User: How does a nanobody grip a site where hydrophobic strand residues sit beside loops crowded with both positive and negative charges? The target is the PH domain of the Dictyostelium discoideum PH and Rap-GAP domain-containing protein DDB_G0271806.

Target sequence: HVYLEGELGKKKEGKGWKVRWMKLLEHSLVYYKSSKDKEPLGIVNLNECQDCEVNKESSNKFVVVHSSNRYYFKTNTKQELTQWVKSVKSRIP

Starting nanobody: QVQLVESGGGLVQPGGSLRLSCAASGFTLSTYNMGWFRQDPGKEREFVAALYSIDGVRAYADSVKGRFTISRDNAKNTLYLQMNNPKPEDTAVYYCARGSPGILLRDPGVPDYWGQGTQVTVSS

A model of the two together, with the target as the first chain:
């Protein structure tokens, strides 16, 4: 079951923001190069995450705090920011 | 002792179907990332499909998406590849592969265990 999907900016290891197609599932965030790709670029295990929080309100950015990494995302609007943070946080045990 | 044993290969006509099986022993298949790779003689193994342990995420190479389906039967500890509408370019030896949790199965260097392979030949 896909709880939310859409385009986000994701900070790539080594610098810069890249556009990714994101899917929020029961226990994971899965991201792809585009909405047409069937091979993920990465999978974030939400059972290993501690929180999902806004990272500076004026920047439309949020962070998913994983036990071994921090995953940074940005949205185009504050409405999207609120939706993503609420939805992802609801999937973190 | 970890083992992966593929079966179900053979000759198939274009537009037909074939189902490959990979019987796993020595571990619980559903707790690992599992995949199918394929190889032509003289070439490197290439990714075909993966079934990830978390959320049952399925991944497919562009060349097979919409035609092949990866699945598993946890009671039988068996991974499957359903090959619908095969094309001559799908002719290859198909390998079942196991990867560690948390690591994507796109690079043939990532799996830690492989089966011996099963030949699929699609008539031209």
């Amino acid at each position: 079951h896909v709880y939310l999907e859409g385009e986000l900016g994701k900070k790539k290891e080594g610098k810069g923001w890249k556009v990714r197609w994101m899917k929020l599932l029961e226990h994971s965030l899965v991201y792809y190069k585009s909405s047409k790709d069937k091979e993920p670029l990465g999978i974030v295990n939400l059972n290993e995450c501690q929180d999902c929080e806004v990272n500076k309100e004026s920047s439309n950015k949020f962070v998913v705090v994983h036990s071994s990494n921090r995953y940074y995302f940005k949205t185009n609007t504050k409405q999207e920011l609120t939706q993503w943070v609420k939805s992802v946080k609801s999937r973190i045990p | 002792q970890v083992q992966l044993v593929e079966s179900g290969g053979g000759l198939v006509q274009p537009g037909g179907s074939l189902r490959l099986s990979c019987a796993a022993s020595g571990f619980t298949l559903s707790t690992y990332n599992m995949g199918w790779f394929r190889q032509d003689p003289g070439k490197e193994r290439e990714f075909v499909a993966a079934l990830y342990s978390i959320d049952g995420v399925r991944a497919y190479a562009d060349s097979v998406k919409g035609r092949f389906t990866i699945s598993r039967d946890n009671a039988k500890n068996t991974l499957y590849l359903q090959m619908n509408n095969p094309k001559p370019e799908d002719t290859a030896v198909y390998y079942c592969a196991r990867g560690s949790p948390g690591i994507l199965l796109r690079d043939p260097g990532v799996p830690d265990y492989w089966g011996q392979g099963t030949q699929v030949t699609v008539s031209s």

Advisor: It has to cover the hydrophobic side chains while accommodating their polar neighbours. All structures and binding effects here are computed from models, not measured. Numbering runs sequentially along each chain, not by an antibody scheme.

The binder's CDR2 lies against target L25 to S28, I43 and N45. Its CDR3 reaches target E39, L41 and I43, and its framework meets the target loop from K36 to E39. Each step makes replacements in the incumbent, the best binder so far.

User: Is R58L predicted to improve on the starting design?

Advisor: Yes, a predicted improvement, and it becomes the incumbent. In CDR2, R58 only brushes target K38. Leucine brushes K38 and P40, and the binder's neighbouring V57 now rests against target I43. Removing a positive charge near a lysine may help, as may that added hydrophobic contact.

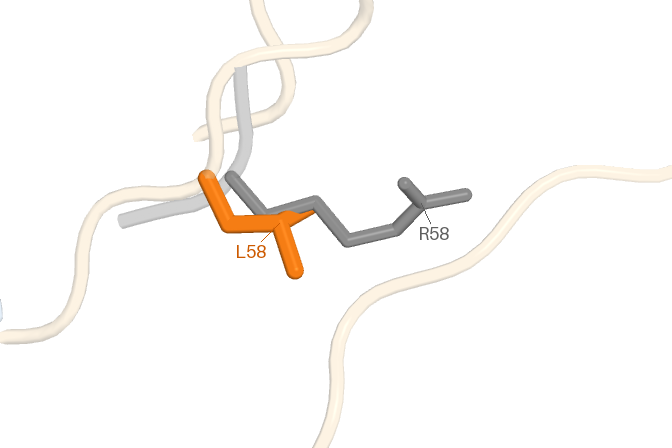
R58L, with no target residue near enough to draw; close-ups show old side chains in gray, new ones in orange and target residues in blue. Here and below, any dashes link polar atoms that lie close in one sampled model; some don't hold up in repeat predictions, and the text doesn't count them.

User: Can D55T be regarded as beneficial for engaging the target?

Advisor: No, it is predicted to be highly detrimental. D55 in CDR2 sits against target L25, E26 and H27, and hydrogen bonds to the backbone of H27 and S28 and to the S28 side chain. With threonine, the model finds no reliable binding arrangement. A carboxylate suits a cluster of hydrogen bond donors, and a lone hydroxyl probably cannot stand in for it.

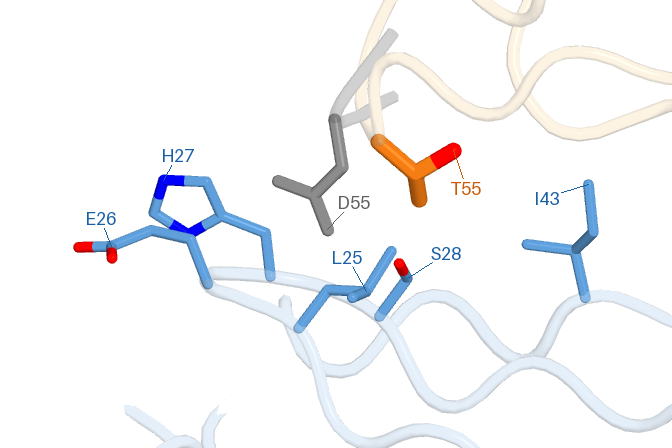
D55T placed on the incumbent's pose, beside target L25, E26, H27 and S28.

User: I'm thinking about Y52E/I54T/L104F. Worth it?

Advisor: Probably not; predicted binding falls sharply. The binder's Y52 and L104 both cover target I43, while I54 touches target H27, S28 and N45. The variant has no dependable placement. A charge beside I43 could be costly, but the three replacements cannot be separated here.

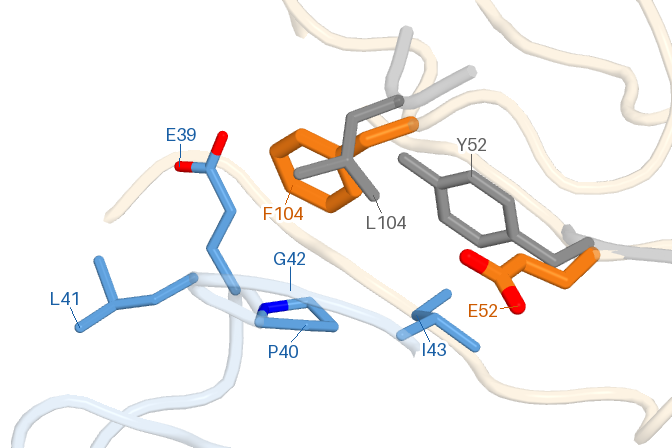
L104F and Y52E on the incumbent's pose, with target E39 through I43.

User: Claim: L58Y binds better than the incumbent. Agree or disagree?

Advisor: Disagree; it is predicted to bind worse. Tyrosine grazes target K38 and P40 just as leucine does, so the contacts do not explain the decline. L58 stays.

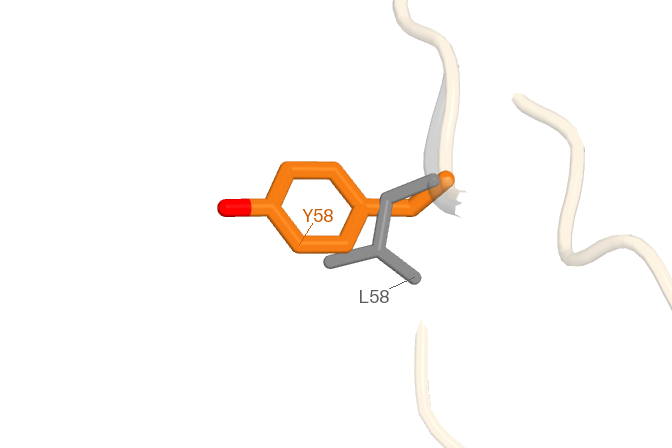
L58Y, with no target residue close enough to be shown.

User: What is the effect of G56D/V57I/R106S?

Advisor: Positive, by prediction, and all three carry forward. In CDR2, V57 touches target V30 and I43, and isoleucine also reaches L25. Position 56 has no steady contact before or after. In CDR3, R106 gives up its salt bridge to target E39, which serine merely skims, and the binder's A59 loses contact with E39 too. Fuller hydrophobic coverage may outweigh those losses, though no replacement can claim the credit alone.

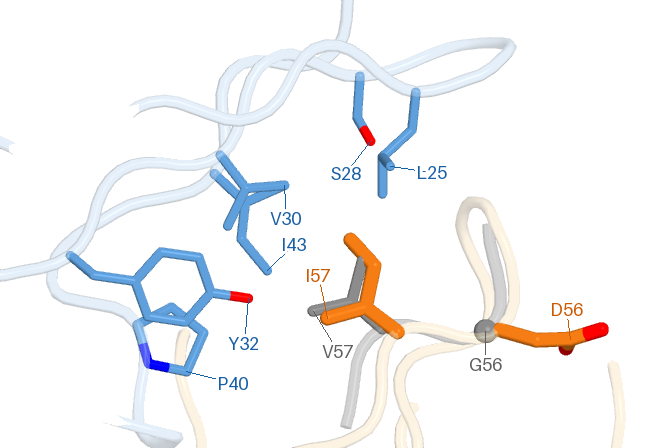
V57I and G56D, with target L25, V30 and I43 among the residues shown.

User: Is D55N/I57V/S106G predicted to improve on the incumbent?

Advisor: No, the prediction is a long way backward, with no trustworthy bound structure. The incumbent's D55 by now also hydrogen bonds to the side chain of target H27. Asparagine keeps its shape but loses the charge and swaps an acceptor for a donor. That is a plausible cause, though valine also shortens the side chain reaching target L25, and glycine removes the one grazing E39.

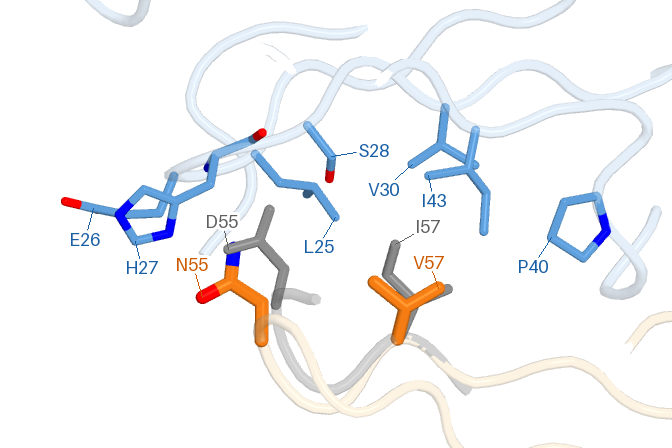
D55N and I57V on the incumbent's pose, near target L25 through S28, V30 and I43.

User: Is L104G beneficial?

Advisor: No, it is strongly detrimental in the prediction. L104 in CDR3 lies against target L41 and I43. Without that side chain, the binder's G104 and G102 form backbone hydrogen bonds with L41 and I43, respectively.

Elsewhere, binder Y52 gains target P40 and A59 shifts from P40 to E39, while I57 loses V30 and D55 loses its bond to the H27 side chain. The new hydrogen bonds apparently do not repay the lost hydrophobic cover and the disturbance to CDR2.

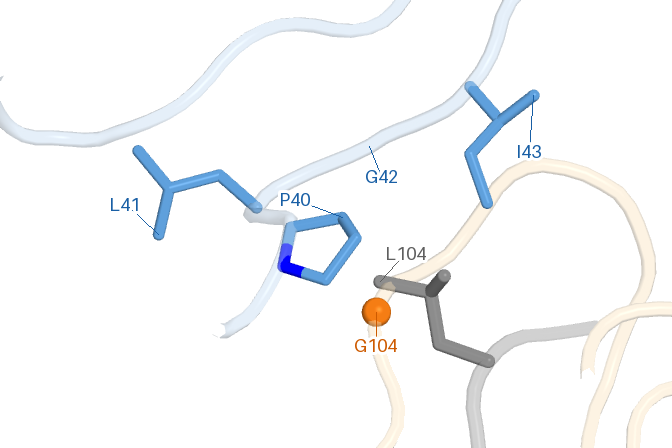
L104G beside target P40, L41, G42 and I43.

User: What about I57R? Worth it?

Advisor: Probably not; a steep fall in binding is predicted. I57 nestles among target L25, V30 and I43, and with arginine no convincing complex emerges. That hydrophobic patch likely offers nothing to compensate for burying a long, charged side chain.

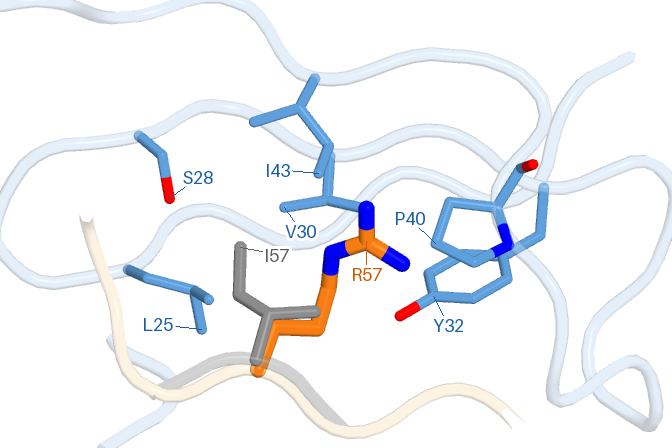
I57R on the incumbent's pose, with target L25, V30, Y32 and I43.

User: Claim: Y52V/I54V/A59Y is the better binder. Agree?

Advisor: Disagree; it is expected to bind far worse, and its placement is uncertain. The valines shrink the side chains covering target I43 and the H27, S28 and N45 surface, while tyrosine adds bulk where A59 meets target P40. Gaps, crowding or both could be responsible.

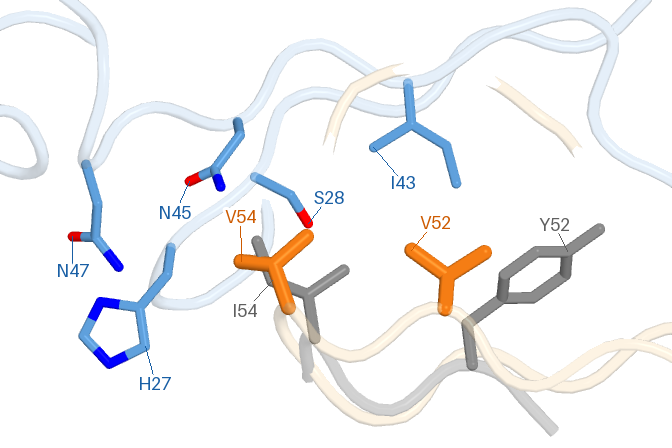
I54V and Y52V near target H27, S28, I43 and N45.

User: What does I54T do on its own?

Advisor: Negative, and strongly so in the model. Isoleucine spans target H27, S28 and N45, whereas threonine keeps only H27. The binder's D55 also loses its bond to the H27 side chain, and framework Y60 loses its side-chain contact with target K38. Even on this polar surface, isoleucine's size and shape seem more useful than a hydroxyl.

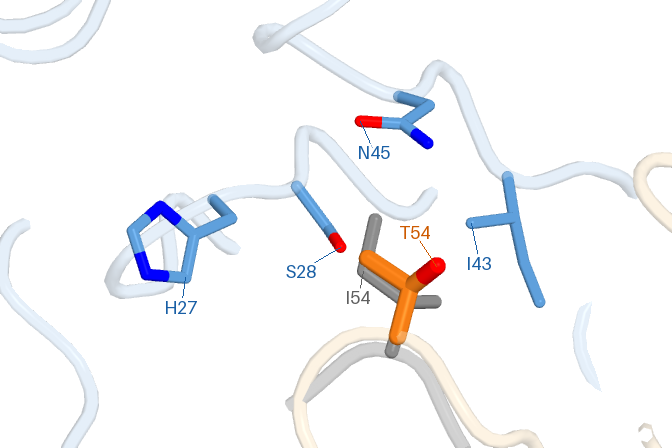
I54T with target H27, S28, I43 and N45.

User: Does Y52V/I54H/D55T come out ahead of the incumbent?

Advisor: No, it is predicted to fall far behind. It alters the cover over target I43, the contact with N45 and the hydrogen bonds to H27 and S28, and the model cannot dock it with confidence. D55T does comparable damage alone, so this says little about the other two replacements.

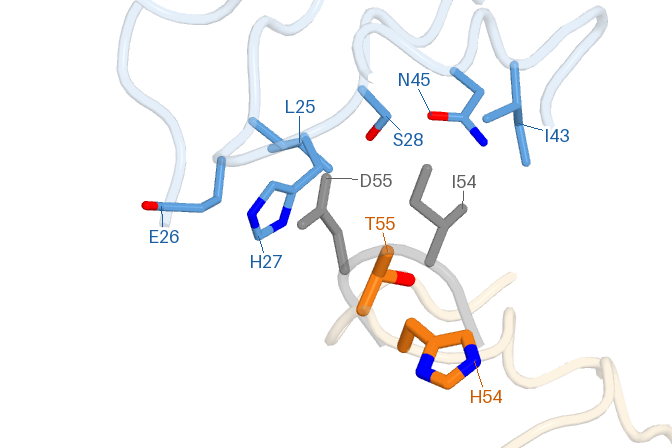
D55T and I54H on the incumbent's pose, near target L25 through S28, I43 and N45.

User: Can I103D/L105I/D107K be regarded as beneficial?

Advisor: Yes, it is predicted to be beneficial, and this becomes the incumbent. None of these CDR3 positions touches the target steadily, before or after. Their neighbours change, however: L104 gains contact with target G42, and S106 now hydrogen bonds to target E39. The replacements may act by reshaping the loop, although their individual contributions are unknown.

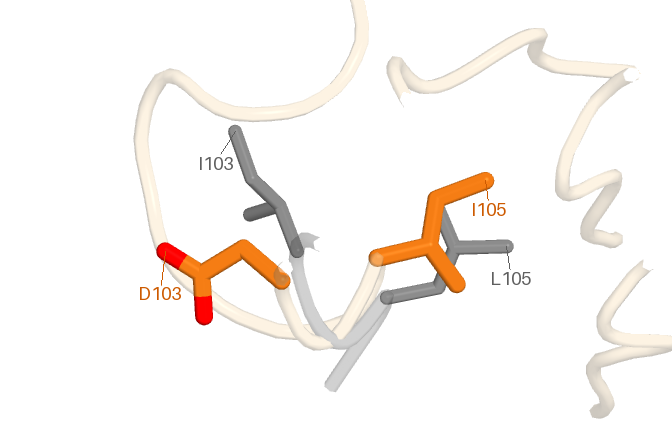
I103D and L105I, with no target residue within drawing range.

User: I'm considering D55T/I57K/L58I. Worth it?

Advisor: Probably not; modelled binding drops heavily, and no credible arrangement remains. Threonine again removes the carboxylate facing target H27 and S28. Lysine brings charge to target L25, V30 and I43, as arginine does in an earlier step. Any effect of L58I, at a position that only skims target K38, is masked.

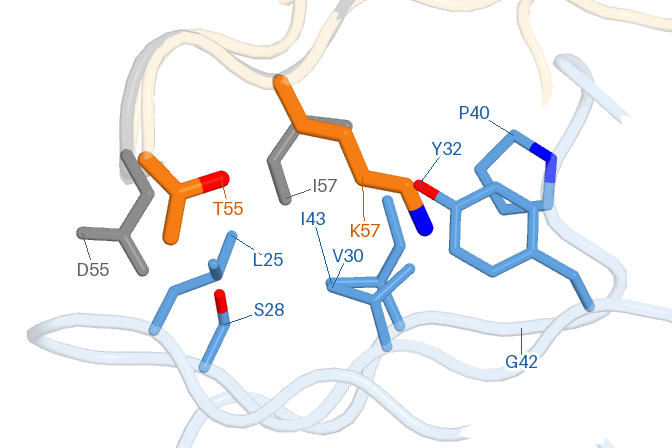
D55T and I57K on the incumbent's pose, with target L25, S28, V30 and I43.

User: Claim: L104Y binds better than the incumbent. Agree or disagree?

Advisor: Disagree; it is predicted to bind much worse. L104 now lies along target P40, L41, G42 and I43, while tyrosine keeps only a glancing contact with L41. Together with the glycine result, this suggests a space that leucine fills and a rigid, larger ring fits poorly.

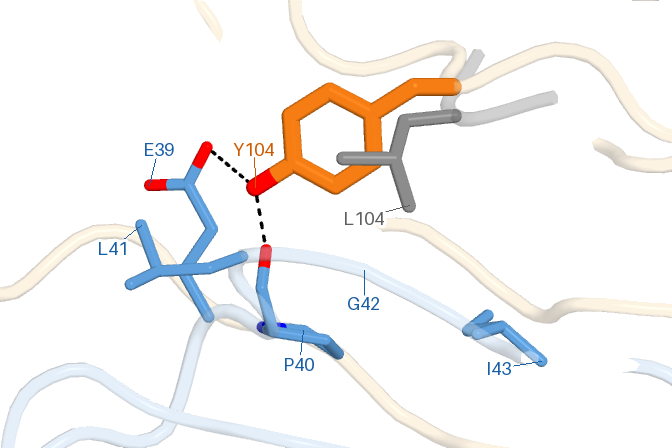
L104Y beside target E39 through I43.

User: And the effect of D55E/I57F/S106T?

Advisor: Negative, with a large predicted loss and no well-defined complex. Glutamate keeps the charge but may overshoot target H27 and S28. Phenylalanine may crowd target L25, V30 and I43, and threonine adds a branch beside the hydrogen bond to E39. Each keeps its chemical class, so geometry is the likely problem, though at which position is unclear.

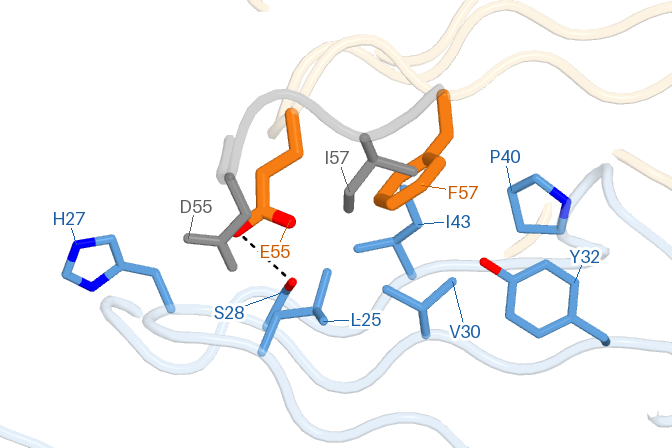
D55E and I57F near target L25, H27, S28, V30 and I43.

User: Is I57L/L104R/S106R expected to be an improvement?

Advisor: No, a major setback is predicted. L57 still touches target L25, V30 and I43. R104, however, trades leucine's broad contact for a hydrogen bond to the backbone of target L41, and R106 loses serine's bond to E39 without finding a steady partner.

Framework K65 gains a salt bridge to target E39, but binder F47 loses E39, and D55 loses E26 and its bond to the H27 side chain. Losing L104 is a reasonable suspect, given the single replacements there.

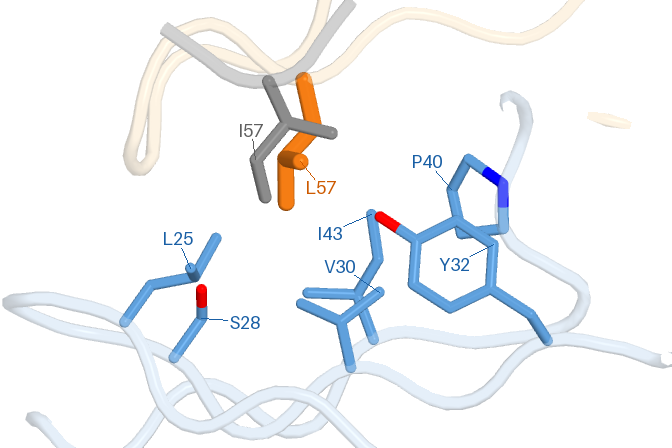
I57L with target L25, V30, Y32 and I43.

User: Is I54K/D55V/L58Q beneficial for engagement?

Advisor: No, it is computed to be very detrimental, with no secure placement on the target. Valine's side chain cannot hydrogen bond to target H27 or S28, and lysine replaces the isoleucine spanning H27, S28 and N45. Either could be enough, leaving the effect of glutamine near target K38 unknown.

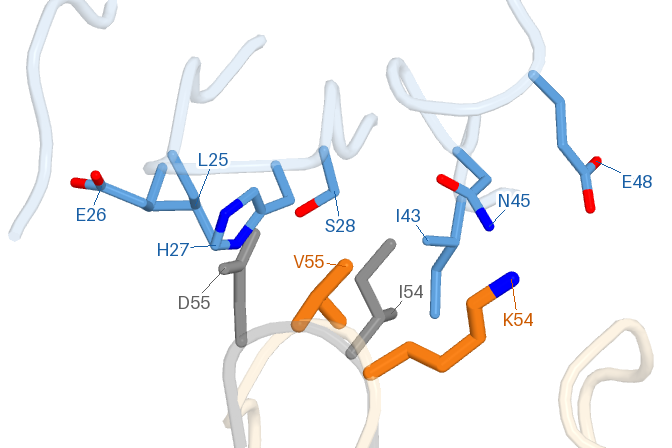
D55V and I54K on the incumbent's pose, beside target L25 through S28 and N45.

User: How about Y52G/D55V/I57T? Worth it?

Advisor: Probably not; binding is expected to fall drastically, and the model settles on no clear arrangement. Glycine removes the ring over target I43, valine removes the carboxylate at H27 and S28, and threonine puts a hydroxyl by L25 and V30. CDR2 probably loses both its polar and its hydrophobic grip.

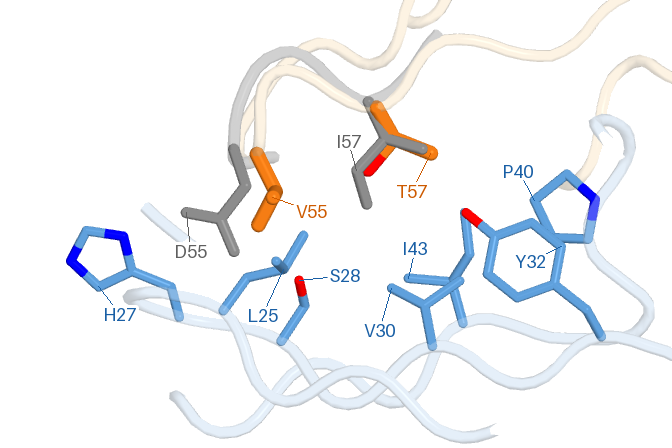
D55V and I57T on the incumbent's pose, with target L25, H27, S28, V30 and I43.

User: Claim: Y52N/L58F/L104R beats the incumbent. Agree?

Advisor: Disagree; predicted binding is far weaker, and the bound structure is unresolved. Y52 and L104 both shield target I43, and polar replacements likely undo that. Phenylalanine near target K38 recalls the unfavourable tyrosine at position 58, but its own share is unknown.

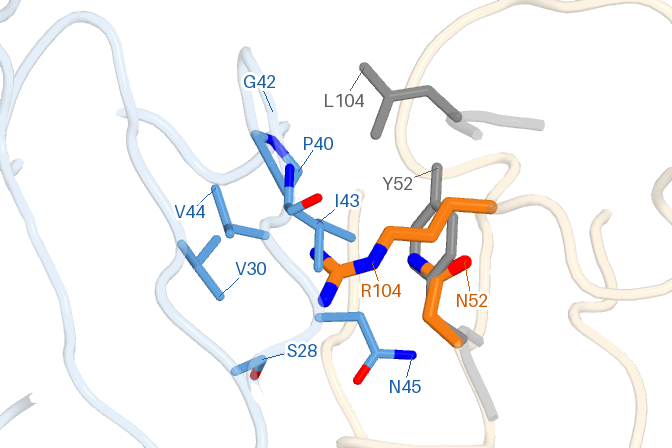
L104R and Y52N on the incumbent's pose, near target P40, G42, I43 and N45.

User: Which design is best overall?

Advisor: The incumbent from step 12, which carries G56D/V57I/R58L/I103D/L105I/R106S/D107K. It is predicted to bind far better than the start, with a confidently modelled interface.

Final sequence: QVQLVESGGGLVQPGGSLRLSCAASGFTLSTYNMGWFRQDPGKEREFVAALYSIDDILAYADSVKGRFTISRDNAKNTLYLQMNNPKPEDTAVYYCARGSPGDLISKPGVPDYWGQGTQVTVSS

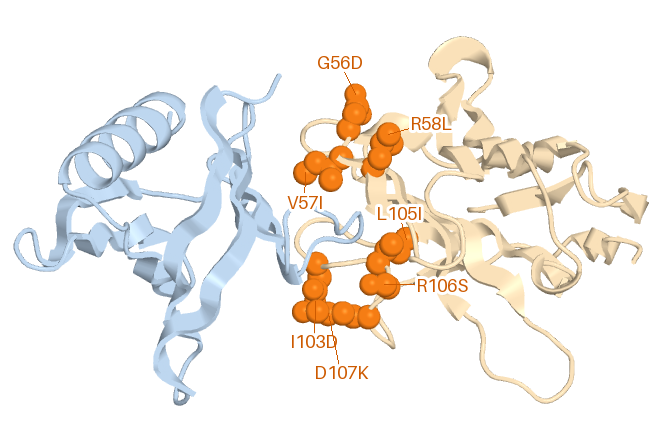
The whole final complex, with the target pale blue, the binder pale orange and side chains differing from the start as orange spheres.

User: What does this target want from a binder?

Advisor: The predictions favor well-fitted hydrophobic cover around target I43 beside a precise polar anchor. The binder's I57 covers target L25, V30 and I43, L104 lies along P40 to I43, and I54 spans H27, S28 and N45. Y52 adds a ring over I43, though it is never replaced alone. The anchor is D55, whose short carboxylate hydrogen bonds to target H27 and S28; every variant lacking it fares far worse.

At the edges, the predictions prefer leucine at 58 to arginine or tyrosine. The best design also has a small A59 against target P40, S106 bonding to target E39, and framework F47, Y60 and K65 holding the K36 to E39 loop.

They argue against a positive charge at 57, a smaller polar side chain at 54, and either removing the side chain at 104 or enlarging it to tyrosine. The modelled gains come from keeping those core contacts while adjusting the residues around them.